A nanobody against a halobacterial Hsp20 protein

The target is an Hsp20/alpha crystallin family protein from Halobacteria.

Target sequence: MSANGSAEPASFPFPTQVVYEASAERLRAAVDVAPAAMDDVTVEVGSRRLRFAVDRAGTDGHLGDETTTTDDQTLERTVTPLPPGLEFGADRHAFYNNGVLTVSLETES

Starting nanobody, numbered sequentially along the chain: QVQLQESGGGLVQAGGSLRLSCTTSGFTFSRNHMSWFRQAPGEEREFVGEISASEGITRYADSVKGRFTISRDNAKNTFYLQMNSLKTEDTAVYYCARSLLFGSSDGDEDDYGPWGQGTQVTVSS

The two are predicted to dock like this:
Amino acid sequence: MSANGSAEPASFPFPTQVVYEASAERLRAAVDVAPAAMDDVTVEVGSRRLRFAVDRAGTDGHLGDETTTTDDQTLERTVTPLPPGLEFGADRHAFYNNGVLTVSLETES
Amino acid sequence: QVQLQESGGGLVQAGGSLRLSCTTSGFTFSRNHMSWFRQAPGEEREFVGEISASEGITRYADSVKGRFTISRDNAKNTFYLQMNSLKTEDTAVYYCARSLLFGSSDGDEDDYGPWGQGTQVTVSS
């Protein structure tokens, strides 16, 4: 049992794929966050919620925003990707490599 | 250049309190999850607790729940560990770190970094 929807909302323009692998009791996600750096990307995992956040510094640059302090713009997406009755377990891992964020989460009932 | 610097460690008697600080630079502090770990001599580094960026949600290891509280001050790029009802078992070097993933319970080093240099806490009986 795999492949839930992976559509990106308009406010989160990073290609995202979320797959629940029921036989492995594990949820996997990948987000192409390029060109964001590792320290601009975070993940939050609750009992059923998975939230991605990507900071985007004033990418308009000084040409488009003269007042530019570096008040960053955070782009967020939250999903609740598990069937009813399941929660995320204790084995939770995230990995960033060259603009790709990978998340692997144990599930339990 | 990302830097994290812990301070506030010291010697305290059991039952006492201590507050640690972690001051940061080189990244957007207010948008990052932050964590405390500790390491006693001869032990592996152990998760203590963390605070999320987005809503200030905290979580703690079972061994410190109810005694330790994490807070943050975004104006100072600093977050804190308030330690109350200290026990001799709390003796360790305490480290702060940035967390890639808020909610990890396994403490995998790939989920964290960069790290501070550590501050010693010693709890005497």
């Amino acid at each position: 049992m795999s492949a839930n929807g992976s559509a990106e909302p308009a406010s989160f323009p990073f290609p995202t794929q979320v797959v629940y692998e029921a036989s492995a009791e594990r949820l996997r996600a990948a987000v192409d966050v390029a060109p964001a750096a590792m320290d601009d990307v975070t993940v939050e995992v609750g009992s059923r919620r998975l939230r991605f956040a990507v900071d985007r510094a004033g990418t308009d640059g000084h040409l488009g925003d003269e007042t530019t302090t570096t008040d960053d713009q955070t782009l967020e997406r939250t999903v609740t990707p598990l069937p009813p009755g399941l929660e995320f377990g204790a084995d939770r891992h995230a990995f960033y490599n060259n603009g790709v964020l990978t998340v692997s989460l144990e599930t339990e009932s | 250049q990302v830097q994290l610097q812990e301070s506030g460690g010291g010697l305290v008697q059991a039952g006492g309190s201590l507050r640690l600080s972690c001051t940061t630079s080189g990244f957007t502090f207010s948008r990052n999850h932050m964590s405390w770990f500790r390491q006693a001599p001869g032990e592996e580094r152990e998760f203590v607790g963390e605070i999320s960026a987005s809503e200030g949600i905290t979580r703690y290891a079972d061994s410190v729940k109810g005694r330790f509280t994490i807070s943050r001050d975004n104006a100072k790029n600093t977050f804190y560990l308030q330690m109350n009802s200290l026990k001799t078992e709390d003796t360790a070097v305490y480290y702060c770190a940035r967390s890639l993933l808020f909610g990890s319970s396994d403490g995998d080093e790939d989920d964290y970094g960069p790290w501070g240099q550590g501050t010693q806490v010693t709890v005497s009986s």

All structures and changes in binding described here are computed predictions, not measurements.

The first variant, L101I/F102Y in the binder's CDR3, probably binds more tightly than the starting design. I101 keeps leucine's packing against target V43, V45, H93 and A94 but loses R92. Y102 gives up phenylalanine's backbone hydrogen bonds to target V43 and V45 and its packing on E44, and only grazes V43 and R92. These losses do not explain the predicted gain. Both mutations are kept, and the variant becomes the incumbent, the best design so far.

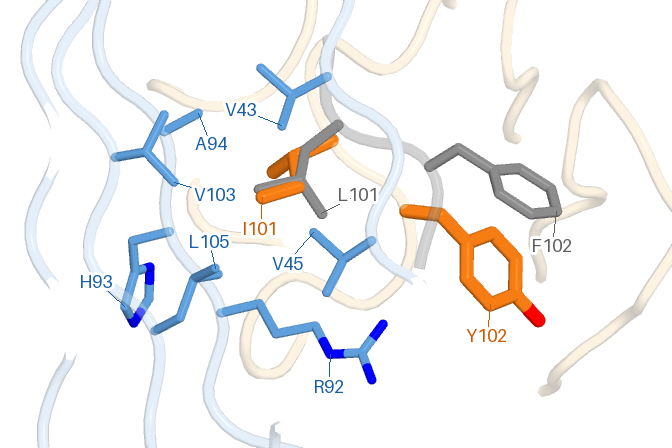
L101I/F102Y near target V43, V45, H93 and A94, with old side chains gray, new ones orange and target residues blue. These views use one predicted model apiece and draw its polar contacts as dashes; the discussion ignores those that don't recur across predictions.

For binding, L100F/D110Y is predicted to be very harmful. In the incumbent's CDR3, L100 nestles among target M38, V41, A94, F95 and L101 while pairing its backbone with V43, and binder D110 rests on target F95. The variant cannot be placed reliably on the target. A rigid phenyl ring may fit poorly where leucine sits, though the tyrosine could also contribute.

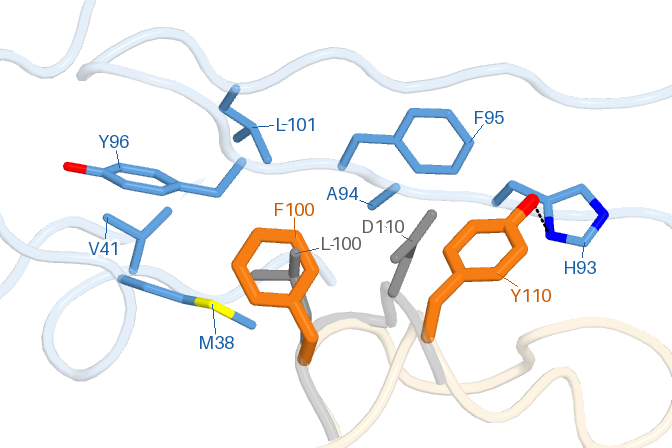
L100F/D110Y beside target M38, V41, A94 and F95.

The CDR3 variant Y102G/S104T is expected to associate less readily than the incumbent. Both original residues make only light contact, Y102 with target V43 and R92, and S104 with target R92 and H93, yet replacing them leaves the binding geometry uncertain. Glycine may loosen the loop, or the branched threonine may disturb its turn.

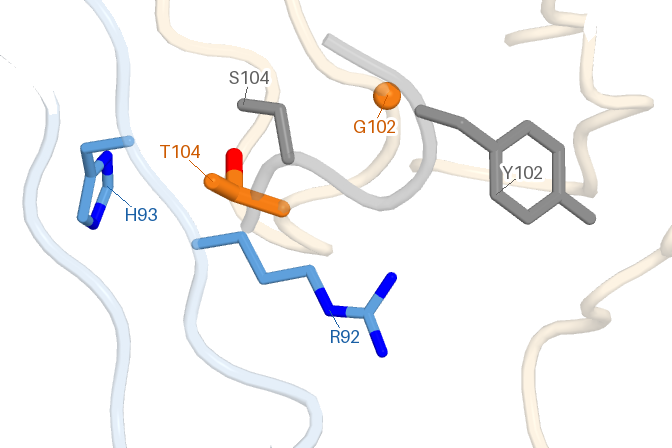
Y102G/S104T with target R92 and H93.

Modelled in complex, N32S/Y102E seems no different as a binder, and the incumbent stays. In CDR1, serine loses asparagine's faint contact with target T42. E102 regains a backbone hydrogen bond with target V43 but brings its negative charge close to E44. Elsewhere, binder R98 gains a hydrogen bond to the target D39 backbone, and binder S54 loses its bond to target E44. Gains and losses plausibly cancel.

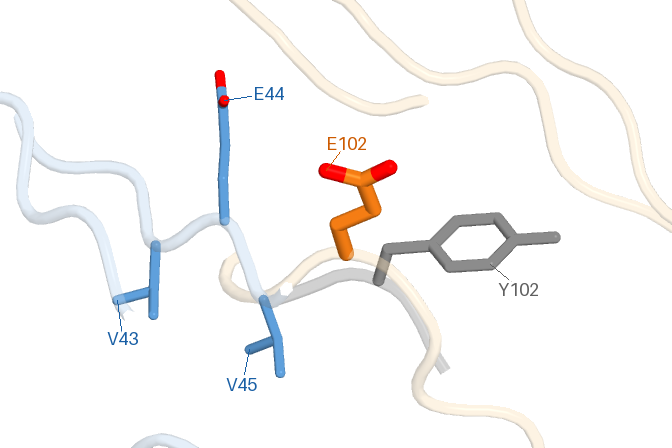
Y102E alongside target V43, E44 and V45.

Benchmarked against the incumbent, R31L/R98K ranks about equally for predicted binding and is not kept. R31 in CDR1 forms salt bridges with target D72 and E76 and packs against T74, but lies near the like-charged R51. Leucine removes attraction and repulsion together, merely brushing target T42 and T74. In CDR3, K98 preserves arginine's packing on target D39 and its hydrogen bond to the V41 backbone, but drops the bond to M38.

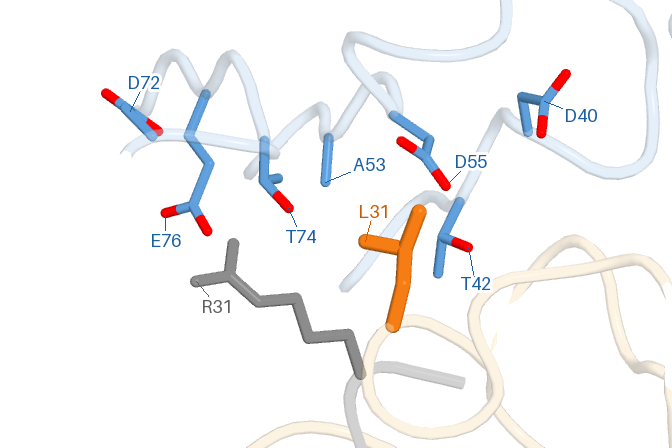
R31L with target T42, D72, T74 and E76.

I101H/Y112T is predicted to leave the binder holding the target far less tightly. I101 lies against target V43, V45, H93 and A94, whereas Y112, later in CDR3, only skims target M38. No dependable complex emerges for the variant. A polar imidazole may suit the valine-lined surface poorly, but its effect cannot be separated from the loss of tyrosine.

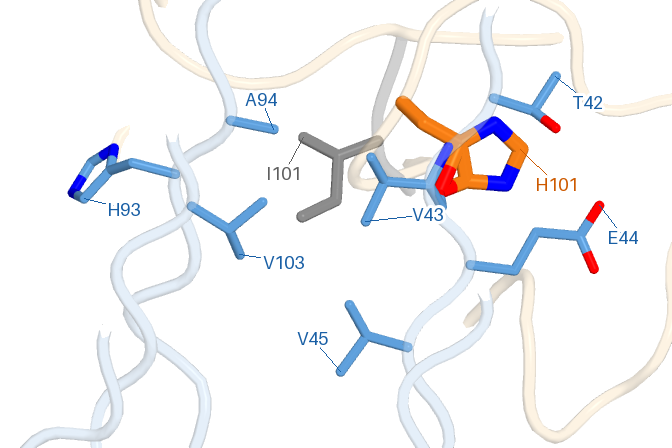
I101H among target V43, V45, H93 and A94.

L100F/Y112G is computed to be strongly detrimental to binding. It alters both the leucine lodged between target M38, V41 and F95 and the tyrosine at the edge of M38, and the binder's position becomes uncertain. Crowding at position 100 and a more flexible CDR3 are both possible causes.

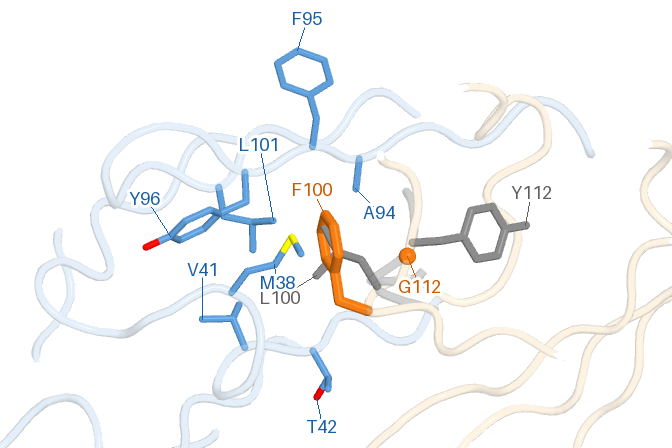
L100F/Y112G near target M38, V41, A94 and F95.

With the CDR3 mutations D110F/G113N, the binder is expected to associate less readily. F110 packs against target F95 as the aspartate does, N113 turns glycine's marginal contact with target M38 into packing, and binder I101 now reaches target R92. The added contacts do not account for the decline, which might instead reflect a loop that needs glycine's backbone freedom.

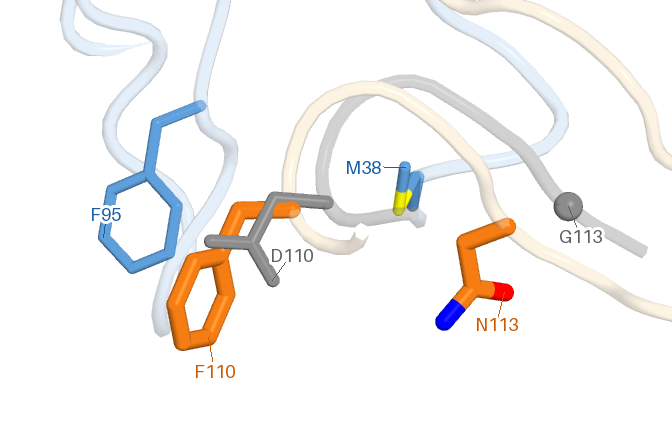
D110F/G113N with target M38 and F95.

In the modelled complex, L100F/Y112P appears to be a much weaker binder. The incumbent's L100 backbone pairing with target V43 and its light Y112 contact with target M38 give way to an unresolved arrangement. Proline restricts the backbone where glycine frees it, yet both fare badly alongside F100, which casts suspicion on the shared phenylalanine.

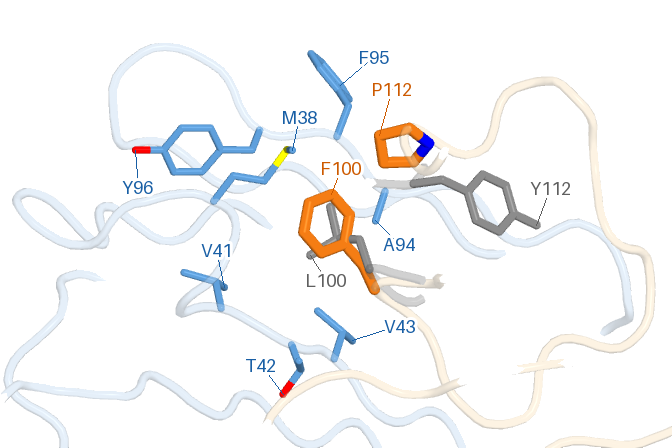
L100F/Y112P beside target M38, V41, V43 and F95.

Set against the incumbent, L100F/Y102F ranks far lower for predicted binding, again without a trustworthy placement. Y102 has little contact to lose, and F102 simply restores a residue that pairs with target V43 and V45 in the starting design. This strengthens the inference that the hydrophobic site around binder position 100 accepts leucine better than an aromatic ring.

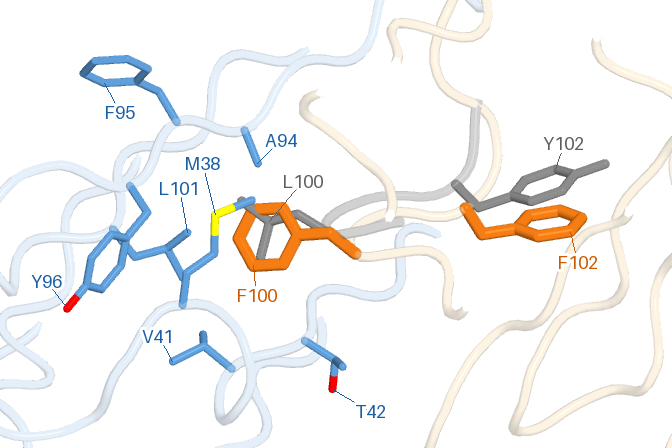
L100F/Y102F with target M38, V41, A94 and F95.

N32Y/Y112R is expected to loosen binding greatly. The incumbent's N32 and Y112 scarcely reach target T42 and M38, respectively, and the variant has no well-defined bound geometry. Such slight contacts cannot explain the drop, so either residue may matter more for loop shape than for touching the target.

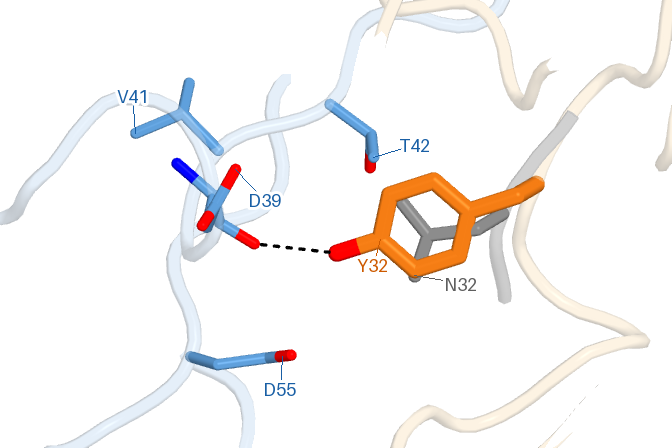
N32Y near target D39, V41, T42 and D55.

For binding to the target, S54N/R98Y is predicted to be harmful. In CDR2, N54 keeps serine's hydrogen bond to target E44. Y98 retains arginine's packing on target D39 and its bond to the V41 backbone, exchanges the M38 backbone bond for packing, and adds a hydrogen bond to T42. Elsewhere, binder L100 gains contact with target Y96, while binder D110 loses its packing on target F95. The contacts give no clear reason for the decline, though removing a positive charge beside the acidic target D39 may contribute.

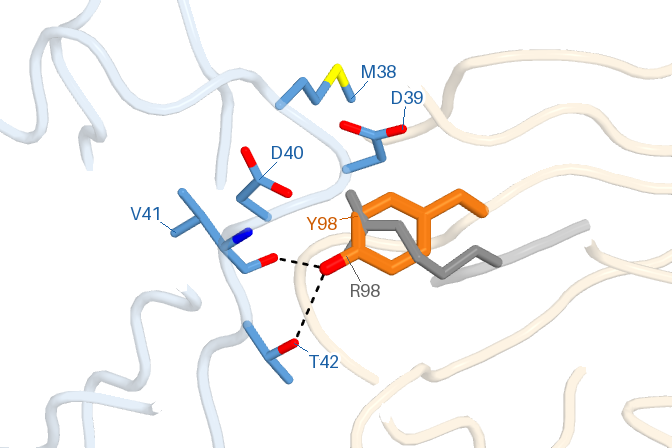
R98Y with target M38, D39, V41 and T42.

The variant L100F/I101G is computed to associate far less readily than the incumbent. Besides enlarging position 100, it removes the side chain that covers target V43, V45, H93 and A94. The complex cannot be modelled with confidence, consistent with disturbing neighbouring hydrophobic anchors at once.

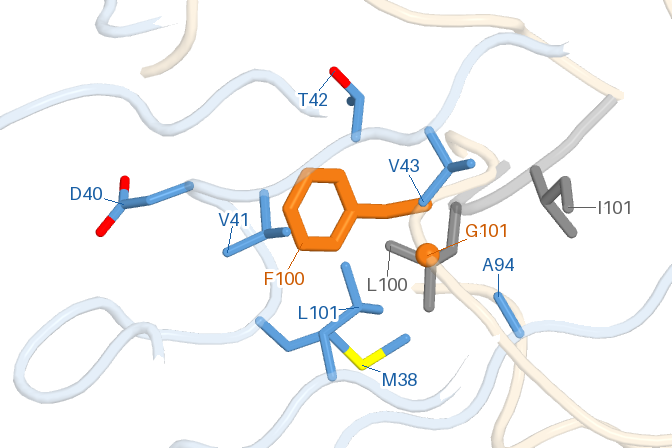
L100F/I101G laid onto the incumbent's pose, near target M38, V41, V43 and A94.

The variant N32T/G103N is modelled as a much weaker binder. N32 lies lightly against target T42, and G103 in CDR3 just reaches target A90 and R92, but the variant finds no convincing orientation. The loop may lack room for a side chain at position 103, although T32 could share the responsibility.

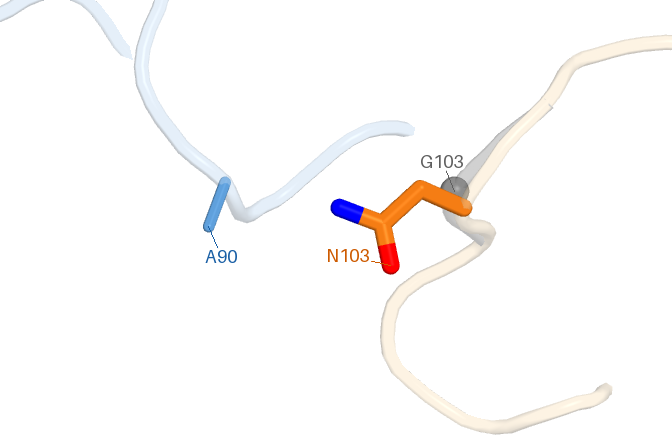
G103N next to target A90.

Compared with the incumbent, I101L/D111N ranks higher for predicted binding and replaces it. The restored binder L101 packs against target V43, V45 and A94, giving up H93. In CDR3, N111 loses aspartate's hydrogen bond to the target A94 backbone and only grazes M38 and A94. The new bonds arise elsewhere: binder S105 hydrogen-bonds to the backbone of target R92, and binder D108 to target H93. The pair may let the loop settle better along this strand.

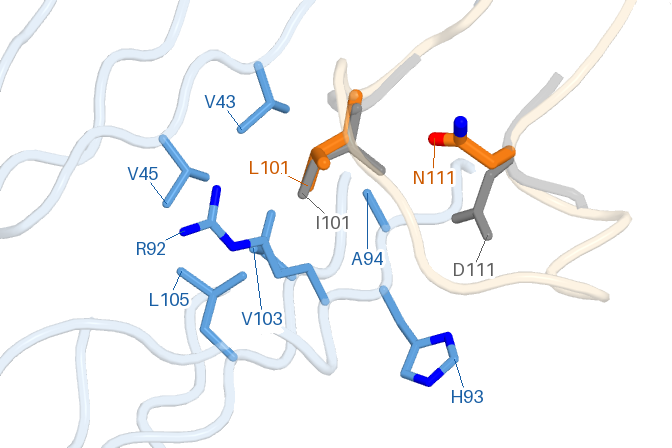
I101L/D111N with target V43, V45, R92, H93 and A94.

The variant R31H/R98K is expected to bind far more tightly than this new incumbent, and both mutations are kept. Here R31 packs against target D55 and T74, with a salt bridge to the former and a hydrogen bond to the latter, whereas the compact H31 hydrogen-bonds to both. K98 retains the contacts with target D39 and V41 and trades the M38 backbone bond for one to T42. Binder L100 gains packing on target M38, and binder L101 on target R92. R98K brings no predicted gain alongside R31L, which hints that histidine matters, but the backgrounds differ and neither mutation is isolated.

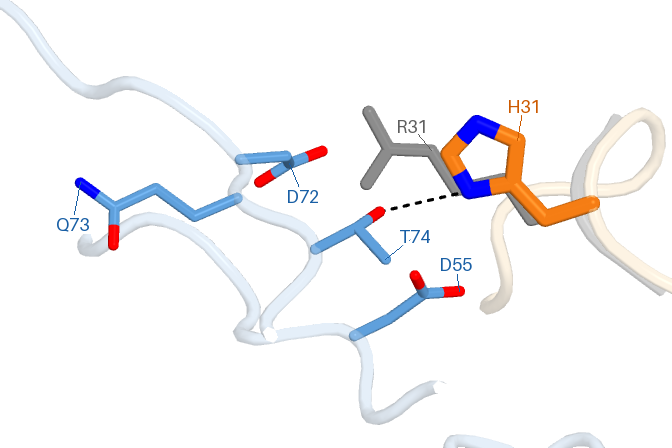
R31H beside target D55 and T74.

The best design overall is R31H/R98K/F102Y/D111N, predicted to bind far better than the start and with a confidently modelled interface. Its sequence is: QVQLQESGGGLVQAGGSLRLSCTTSGFTFSHNHMSWFRQAPGEEREFVGEISASEGITRYADSVKGRFTISRDNAKNTFYLQMNSLKTEDTAVYYCAKSLLYGSSDGDEDNYGPWGQGTQVTVSS

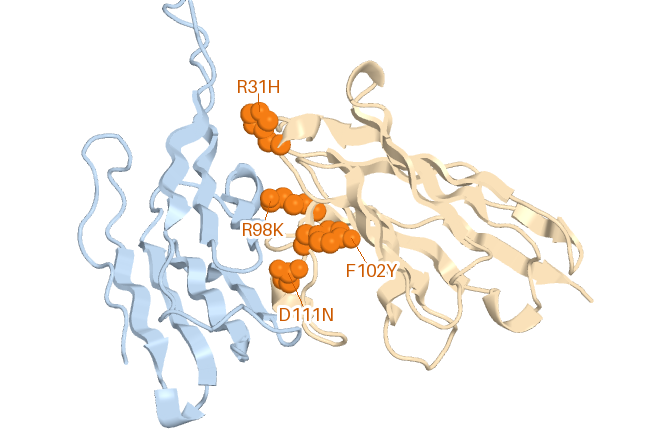
The whole final complex, with the target pale blue, the binder pale orange and side chains that differ from the start as orange spheres.

The predictions favor a binder whose CDR3 covers the hydrophobic surface of target strands V41 to V45 and R92 to Y96 while hydrogen-bonding to their backbones. Binder positions 100 and 101 carry this interface with aliphatic side chains: leucine at 100, and leucine or isoleucine at 101. Around them, polar binder residues make directional bonds, S104 and S105 to the target R92 backbone, H33 to target V43, and S54 to target E44. Histidine at 31, facing target D55 and T74, is favored together with lysine at 98, facing target D39, V41 and T42.

The predictions disfavor phenylalanine at binder position 100 most consistently. On the weaker evidence of paired mutations, they also argue against histidine or glycine at 101, tyrosine at 98, glycine at 102, and replacing G103, Y112 or G113, whose slight contacts may understate their role in shaping the loop.